Student: The target is the S26 family signal peptidase from Hyphomonas chukchiensis: MDGVSRGDLVVSNLPEEASKLASERHYLAPGIPVIKTVRALDGDRVCEIDGVLEINGAPTVRLLPADRLGRALPSPWKGCSQLQPGEVLLLSDRTPDSFDGRYFGAVRKSDIVGQAVWLGGAGKQPVEDGFEESGMRPEVT

The starting antibody Fv, with heavy (HC) and light (LC) chains each numbered sequentially, is: VH: DVQLQESGPSLVKPSQTLSLTCSVTGDSIFLKNWSWIRKFPGNRLEYMGYVPFNSKKTYNPSLKSRISITRDTSKNQYYLDLNSVTTEDTATYYCANNNFSYWGQGTLVTVSA VL: DIVLTQSPATLSVTPGNSVSLSCRASQSVSSYLHWYQQKSHESPRLLIKAVSKLESGIPSRFSGSGSGTDFTLSINSVETEDFGMYFCQQDWSTNDTFGGGTKLEIK

This is the structural model for those sequences.
């Protein structure tokens, strides 16, 4: 997906290992893409310390050590990294329970299959994954 | 309590591949990052690289053409392969977790004819 | 790569005295600067993370300070168990780097 900007709501496939984990743990059905906000792009610095992700020096989200069933979550971050060309960090940072780039790292732009817009409809958050809480419905473009 | 243990040969001939194993207990390597670091004679430490959960490898640029770090989650082991070694690769090799709060005890590898 | 320069290379001290060890970075590492101790025949041991955050189980006589490019590890009232090598390390850049170390030895 060309032309993504920070703040865009996008529809993205998960990286293979993250998709497998999400299916096994029932966060998502197999092959279902996620709808998340673009929070960092090529050239942005993403850092982890003490269970907090910082983007360009600004604390942004907290990492949970485990899901709601007490199962450990992936920890892909090590100190600081600058995102490389074609990398995108996707977060739902209003939702503490979101399965997003906190746990599976940046995705490739090629994993982004569309943009979404807020439709004002209600979405339901599954027990083991956070959907948007504002009643929004994603739309693939 | 996480424990790491390096294993492999203590002597390798020049031009061969140095292959080491890090065995991890007390945590799963599947979900986390584990690193290799080496210490040269004269006490210089060098970060070598790691392979994270999403398999996006990060290697020290000075080693990028010679290094491979891989894993086997069924054995809970991380591996280091360093190709085309020279006597300058003589060092104590450590594996460590992602924030370097746990280290293996280290294994001395000598590269000599 | 970010070069970390530690000084002095060797520091001789009588137990009970206090010391400060310097680490200077070739460019800012913000607060992503960490300190390790390594005694003879042992693995490195994390002392302080993020400049000043003391790792669990490390005595309070250790402390860290600094920001950006200039960092200090302080040991108040050195004990005989404190002798050994001390390294700083940064993970501000993707490629982690270590300082050259300071050897703390008995005077």
């Amino acid at each position: 997906m060309d032309g993504v900007s920070r703040g865009d709501l996008v529809v993205s496939n998960l990286p293979e290992e993250a998709s497998k984990l999400a299916s096994e743990r029932h966060y998502l059905a197999p092959g279902i893409p996620v709808i998340k906000t673009v929070r960092a792009l090529d050239g942005d610095r993403v850092c982890e310390i003490d269970g907090v992700l910082e983007i360009n020096g600004a604390p942004t989200v907290r990492l949970l050590p485990a899901d709601r069933l007490g199962r450990a979550l992936p920890s892909p971050w090590k100190g600081c990294s600058q995102l490389q060309p074609g990398e995108v960090l996707l977060l739902s940072d209003r939702t503490p329970d979101s399965f997003d780039g906190r746990y599976f790292g940046a995705v490739r732009k090629s994993d982004i299959v569309g943009q979404a817009v807020w439709l004002g409809g209600a979405g339901k958050q599954p027990v083991e994954d956070g959907f948007e809480e504002s009643g929004m419905r994603p739309e693939v473009t | 309590d996480v424990q790491l243990q390096e294993s492999g040969p203590s002597l390798v001939k020049p031009s061969q591949t140095l292959s080491l194993t890090c065995s991890v207990t007390g945590d799963s390597i599947f979900l986390k990052n584990w690193s290799w670091i080496r210490k040269f004679p004269g006490n210089r430490l060098e970060y070598m690289g790691y392979v994270p959960f999403n398999s996006k490898k990060t290697y020290n640029p000075s080693l990028k053409s010679r290094i491979s770090i891989t894993r086997d989650t069924s054995k809970n082991q991380y591996y280091l392969d360093l190709n085309s070694v020279t006597t300058e690769d003589t060092a104590t090799y450590y594996c460590a977790n992602n924030n370097f709060s746990y280290w293996g005890q280290g294994t001395l590898v000598t590269v000599s004819a | 790569d970010i070069v970390l320069t530690q000084s002095p290379a060797t520091l001789s001290v009588t137990p009970g005295n206090s010391v400060s060890l310097s680490c200077r970075a070739s460019q800012s590492v913000s607060s992503y600067l960490h300190w390790y101790q390594q005694k003879s025949h042992e693995s490195p041991r994390l002392l302080i993370k993020a400049v000043s955050k003391l790792e669990s189980g490390i005595p309070s006589r250790f402390s860290g300070s600094g920001s950006g490019t200039d960092f200090t590890l302080s040991i108040n009232s050195v004990e005989t168990e404190d002798f050994g090598m001390y390294f700083c390390q940064q993970d501000w850049s993707t490629n982690d780097t270590f300082g050259g170390g300071t050897k703390l030895e008995i005077k």

Tutor: Every structure and binding outcome here is computed, and none is measured.

Student: What does HC F53→K/HC N54→L/LC D91→G do to complex formation?

Tutor: It is predicted to be strongly disfavoured. In the starting design, HC F53 rests against target E17, A18, L21 and P74, HC N54 grazes target F104 and G105, and LC D91 meets target G79 and C80. The candidate cannot be placed reliably, so its contacts are unknown. Replacing a ring with a charge beside nonpolar residues is one plausible cost.

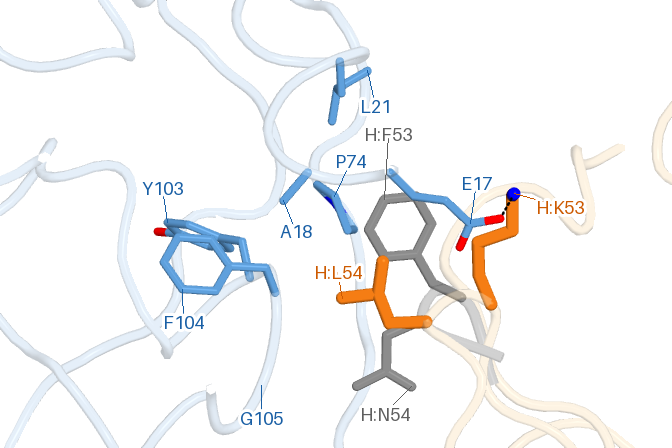
HC N54→L/HC F53→K near target E17, L21, P74 and F104, with old side chains gray, new ones orange and target residues blue. Each close-up shows one of several predicted models, with close polar atoms joined by dashes; the text follows the consensus of the predictions, so the two can differ.

Student: Does HC L31→Q/LC D91→S make the binder stickier?

Tutor: No, less sticky in the prediction. Both positions keep their backbone hydrogen bonds, to target S75 and C80 respectively. But glutamine gives up leucine's contacts with target L21 and P74, and serine loses target G79. Reduced packing may explain the decline.

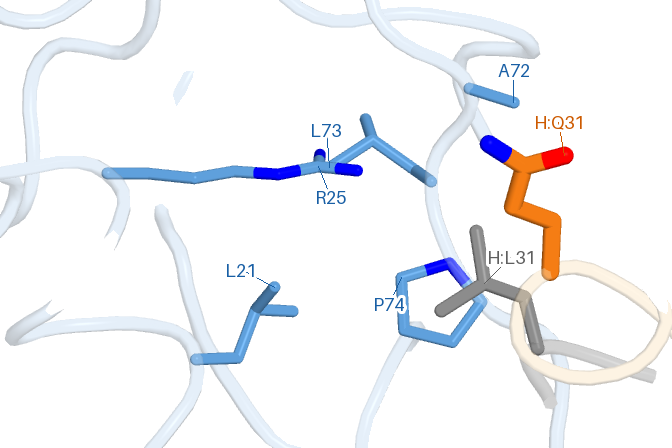
HC L31→Q with target L21, A72 and P74.

Student: Tell me plainly whether HC N33→F/LC K53→W helps or harms binding.

Tutor: It is predicted to harm it. Phenylalanine lies against target S75, W77 and K78 but cannot make asparagine's hydrogen bonds, and HC N98 loses its bond to target W77. Tryptophan trades a salt bridge with target D50 for packing against I49 and D50. The added bulk seems poor compensation.

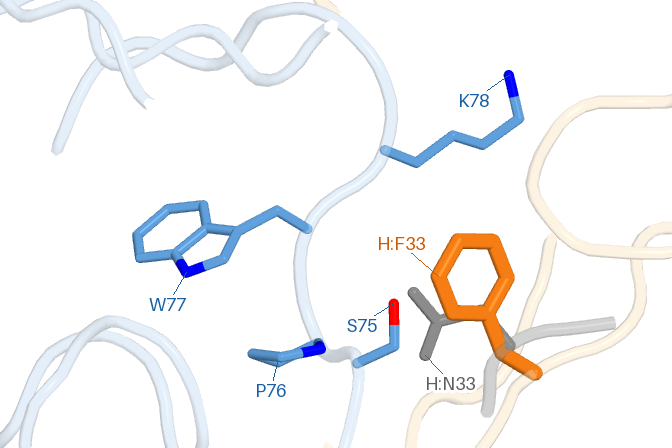
HC N33→F with target S75, P76, W77 and K78.

Student: Is HC Y50→D/LC T94→G favourable or unfavourable?

Tutor: Neither; it looks neutral in the model. HC Y50 and HC Y47 lose their packing against target K78. Meanwhile, the glycine makes a backbone hydrogen bond with target C80, and LC D91 pairs with target K78. Gains and losses may cancel, and the starting design remains the current lead.

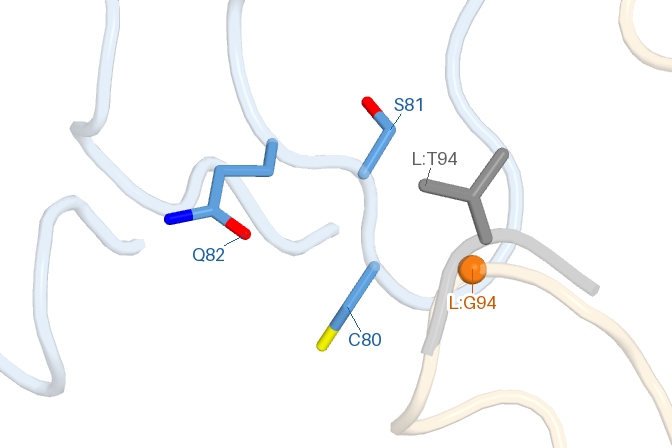
LC T94→G with target C80, S81 and Q82.

Student: How does HC K32→G/LC K49→D affect complex formation?

Tutor: It is predicted to be disfavoured. HC K32 has no stable contact, and glycine only brushes target S75. LC K49, though a framework residue, forms a salt bridge with target D50. Aspartate loses it and carries the same charge as D50, making it the likelier culprit.

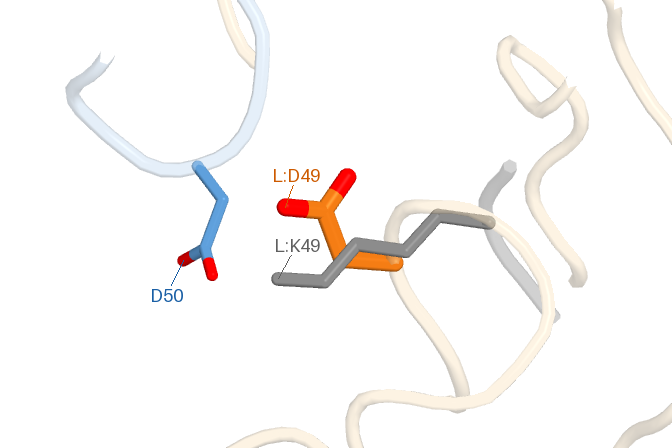
LC K49→D with target D50.

Student: Is the binder stickier with HC N54→S/HC N98→M/LC Y32→L?

Tutor: No, it is predicted to be much less sticky. LC Y32 covers target C47, I49 and C80 and hydrogen-bonds to E54, whereas leucine reaches only target G79. Methionine still touches target W77 but loses asparagine's bond to its backbone. Serine's new bond to the target F104 backbone apparently cannot offset those losses.

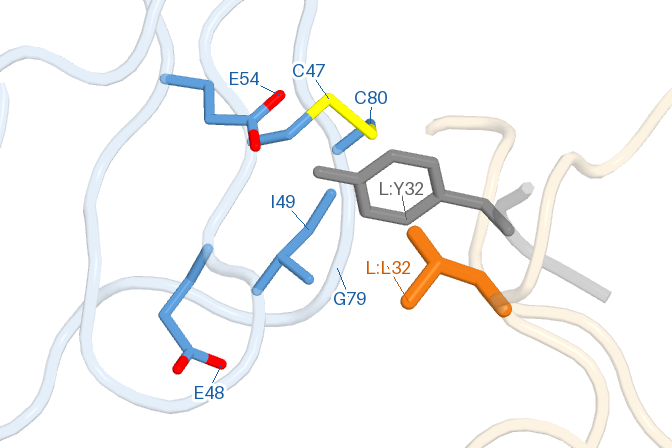
LC Y32→L with target C47, I49, E54, G79 and C80.

Student: Does HC L31→F/HC F53→L/LC S93→A help or harm?

Tutor: It harms predicted binding. HC F31 adds a contact with target R25, but HC L53 no longer reaches target A18 and L21. LC position 93 stays marginal. A ring at HC 31 seems no substitute for one at HC 53.

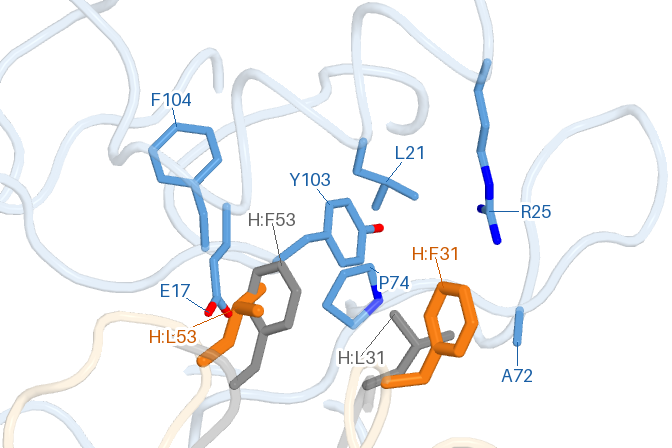
HC L31→F/HC F53→L with target E17, L21, R25, A72 and P74.

Student: Is HC N33→A/LC S31→K favourable for binding?

Tutor: Favourable, by prediction, and this candidate becomes the current lead. LC S31 has no lasting contact, while lysine forms a salt bridge with target E54. Alanine surrenders asparagine's hydrogen bonds to the target S75 and P76 backbone, so those appear dispensable here. The new charge pair is an appealing explanation, but neither mutation appears alone.

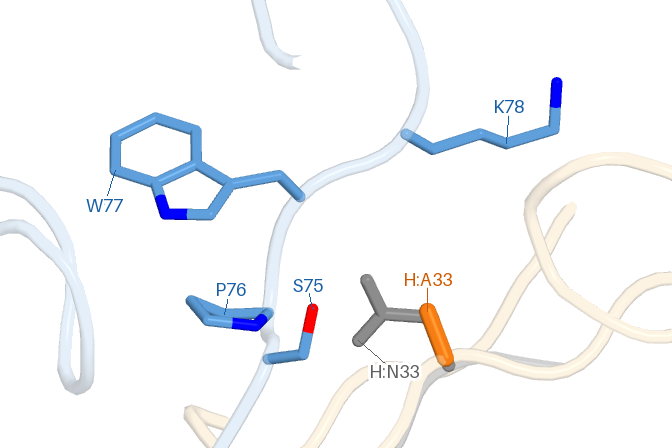
HC N33→A with target S75, P76 and W77.

Student: What does HC L31→W/HC F53→K do to complex formation on this lead?

Tutor: It is predicted to be disfavoured. Tryptophan extends leucine's contacts to target L21 and R25, but lysine holds none of phenylalanine's. The salt bridge between HC K56 and target E87 also disappears, as does the HC N98 bond to target W77. Again, enlarging HC 31 seems unable to compensate.

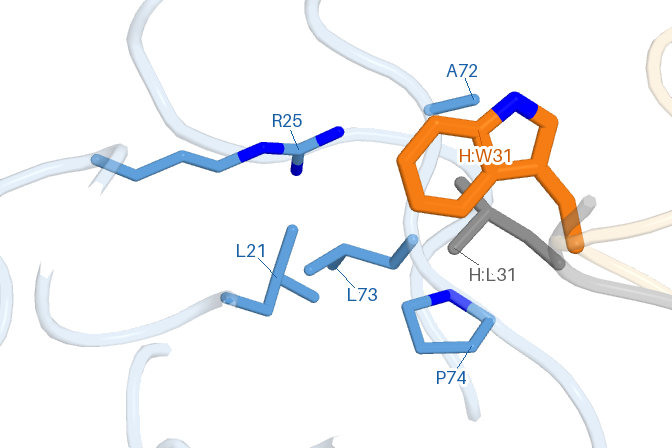
HC L31→W with target L21, R25, A72, L73 and P74.

Student: Does HC F53→R/LC D91→E/LC D96→H make it stickier?

Tutor: No, far less sticky in the model. Arginine pairs with target E17 but abandons A18, L21 and P74. Glutamate gains a salt bridge to target K78, while histidine loses the one LC D96 makes. New charge pairs apparently do not repay the lost nonpolar contact.

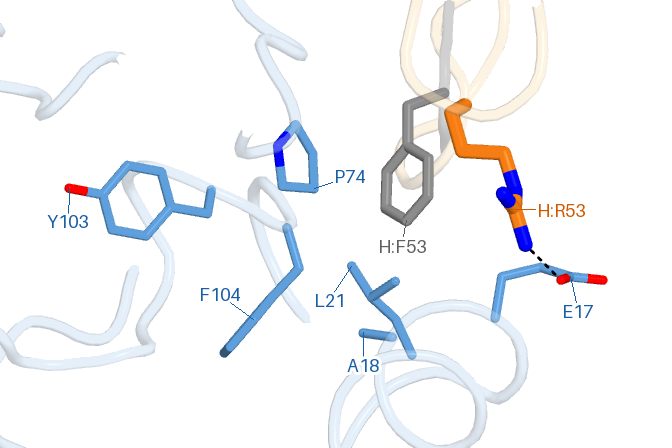
HC F53→R with target E17, A18, L21 and P74.

Student: Plainly, does HC S35→E/LC Y32→Q help or harm?

Tutor: It is expected to harm binding. Serine scarcely reaches target K78, and glutamate forms a salt bridge with it. Glutamine keeps target I49 and C80 but loses C47 and the hydrogen bond to E54. The missing tyrosine may be responsible, although glutamate could carry its own cost.

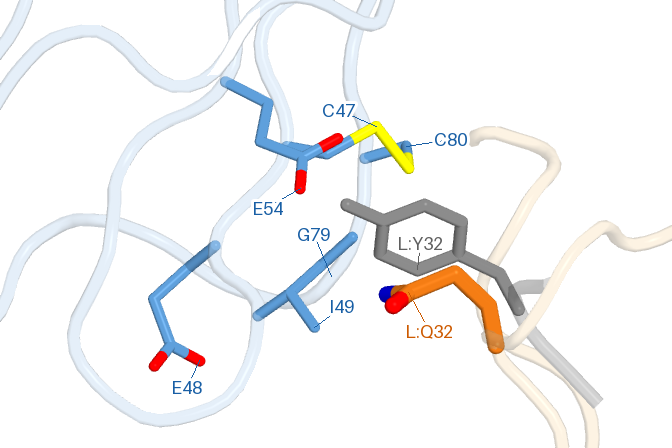
LC Y32→Q with target C47, I49, E54 and C80.

Student: Is HC F53→G/LC Y32→L/LC D91→E favourable or unfavourable?

Tutor: Very unfavourable, the prediction says. Glycine only skims target E17 and P76, and leucine retains just target I49. Glutamate again pairs with target K78, but stripping aromatic rings from separate patches probably outweighs that.

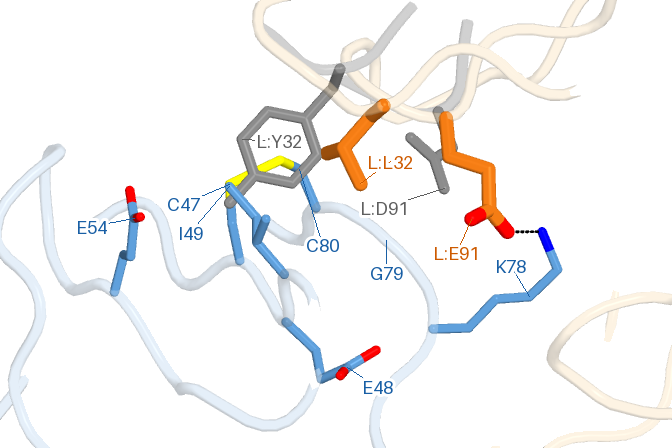
LC Y32→L/LC D91→E with target C47, I49, E54, K78 and C80.

Student: How does complex formation respond to HC S35→E/HC N98→W?

Tutor: It is predicted to be disfavoured. Glutamate again bridges to target K78, while tryptophan loses asparagine's bond to the target W77 backbone and hardly meets K78. That bond may matter, but both candidates with HC E35 fall behind, so the glutamate is also suspect.

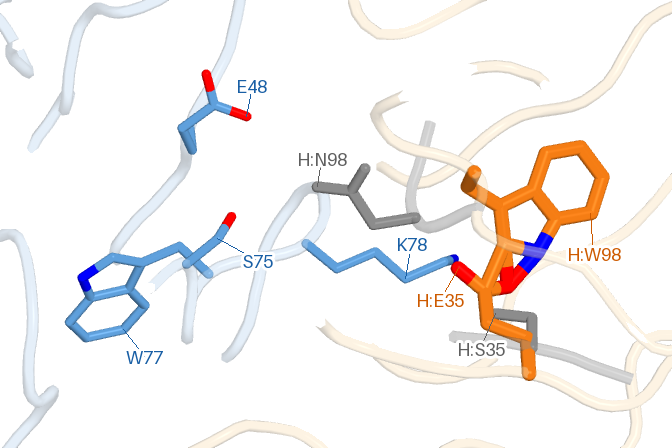
HC N98→W/HC S35→E with target W77 and K78.

Student: Is it stickier with HC N54→G/LC W92→Y/LC S93→I?

Tutor: No, about equally sticky in the model, so the current lead stands. Tyrosine preserves tryptophan's contacts with target R45, C47 and C80, and isoleucine stays peripheral. HC position 54 swaps a hydrogen bond to target F104 for one from its own backbone to target E17, which also gains a salt bridge with HC R71.

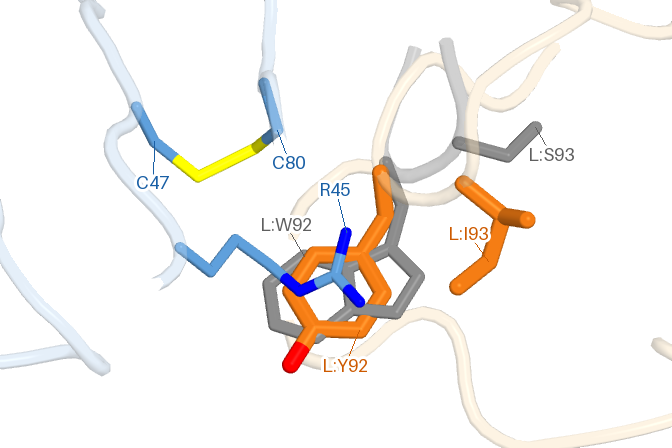
LC W92→Y/LC S93→I with target R45, C47 and C80.

Student: Does HC P52→S/HC N54→G/LC N95→P help or harm?

Tutor: It is predicted to help, and becomes the current lead. Serine keeps proline's contact with target P76 and adds a hydrogen bond to its backbone, which proline cannot donate. HC G54 and HC R71 again engage target E17, and HC F53 also reaches target F104. LC position 95 has no steady contact before or after. Since the glycine also appears in a neutral candidate, serine or a loop-stiffening effect of LC P95 may contribute, but neither is isolated.

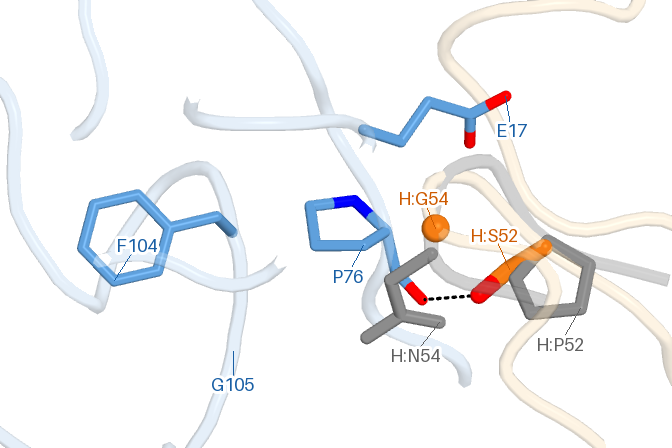
HC N54→G/HC P52→S with target E17, P76 and F104.

Student: Is HC S35→Q/LC K31→Y/LC W92→F favourable or unfavourable?

Tutor: Neither; predicted binding is about the same, and the mutations are not kept. Tyrosine replaces lysine's salt bridge to target E54 with a hydrogen bond and adds packing against target I49. Phenylalanine keeps target R45 and C80 but loses C47. Glutamine settles against target K78 as HC F100 loses that contact. These look like even exchanges.

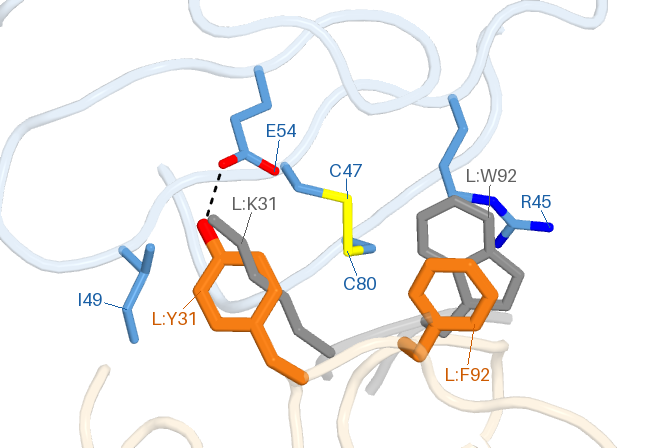
LC W92→F/LC K31→Y with target R45, C47, I49, E54 and C80.

Student: Which design is best overall?

Tutor: The current lead, carrying HC N33→A/HC P52→S/HC N54→G/LC S31→K/LC N95→P. It is predicted to bind better than the start, with a confidently modelled interface: VH: DVQLQESGPSLVKPSQTLSLTCSVTGDSIFLKAWSWIRKFPGNRLEYMGYVSFGSKKTYNPSLKSRISITRDTSKNQYYLDLNSVTTEDTATYYCANNNFSYWGQGTLVTVSA VL: DIVLTQSPATLSVTPGNSVSLSCRASQSVSKYLHWYQQKSHESPRLLIKAVSKLESGIPSRFSGSGSGTDFTLSINSVETEDFGMYFCQQDWSTPDTFGGGTKLEIK

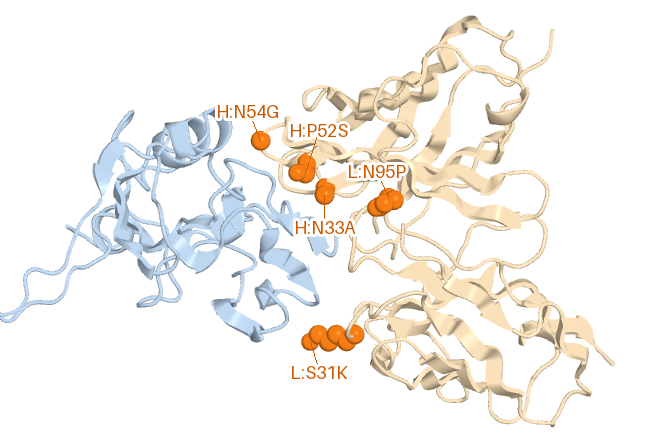
The whole final complex, with the target pale blue, the binder pale orange and side chains that differ from the start as orange spheres.

Student: What does this target want from a binder?

Tutor: Most mutations come in groups, so the roles are inferred. The predictions favour aromatic rings at HC F53, against target A18, L21 and P74, and at LC Y32, across target C47, I49 and C80. Every candidate replacing either falls behind. LC 92 tolerates other aromatics, and leucine suits HC 31.

Along the target's S75 to W77 backbone, they favour compact residues, with HC S52 and HC N98 donating hydrogen bonds and alanine sufficing at HC 33. HC G54 and HC R71 engage target E17. Target D50 suits LC K49 and LC K53, target E54 accepts lysine or tyrosine at LC 31, and target K78 suits LC D91 and LC D96, flanked by HC aromatics.

The predictions argue against bulk at HC 33 or HC 98, an acid facing target D50, and giving up a well-seated ring for a new salt bridge.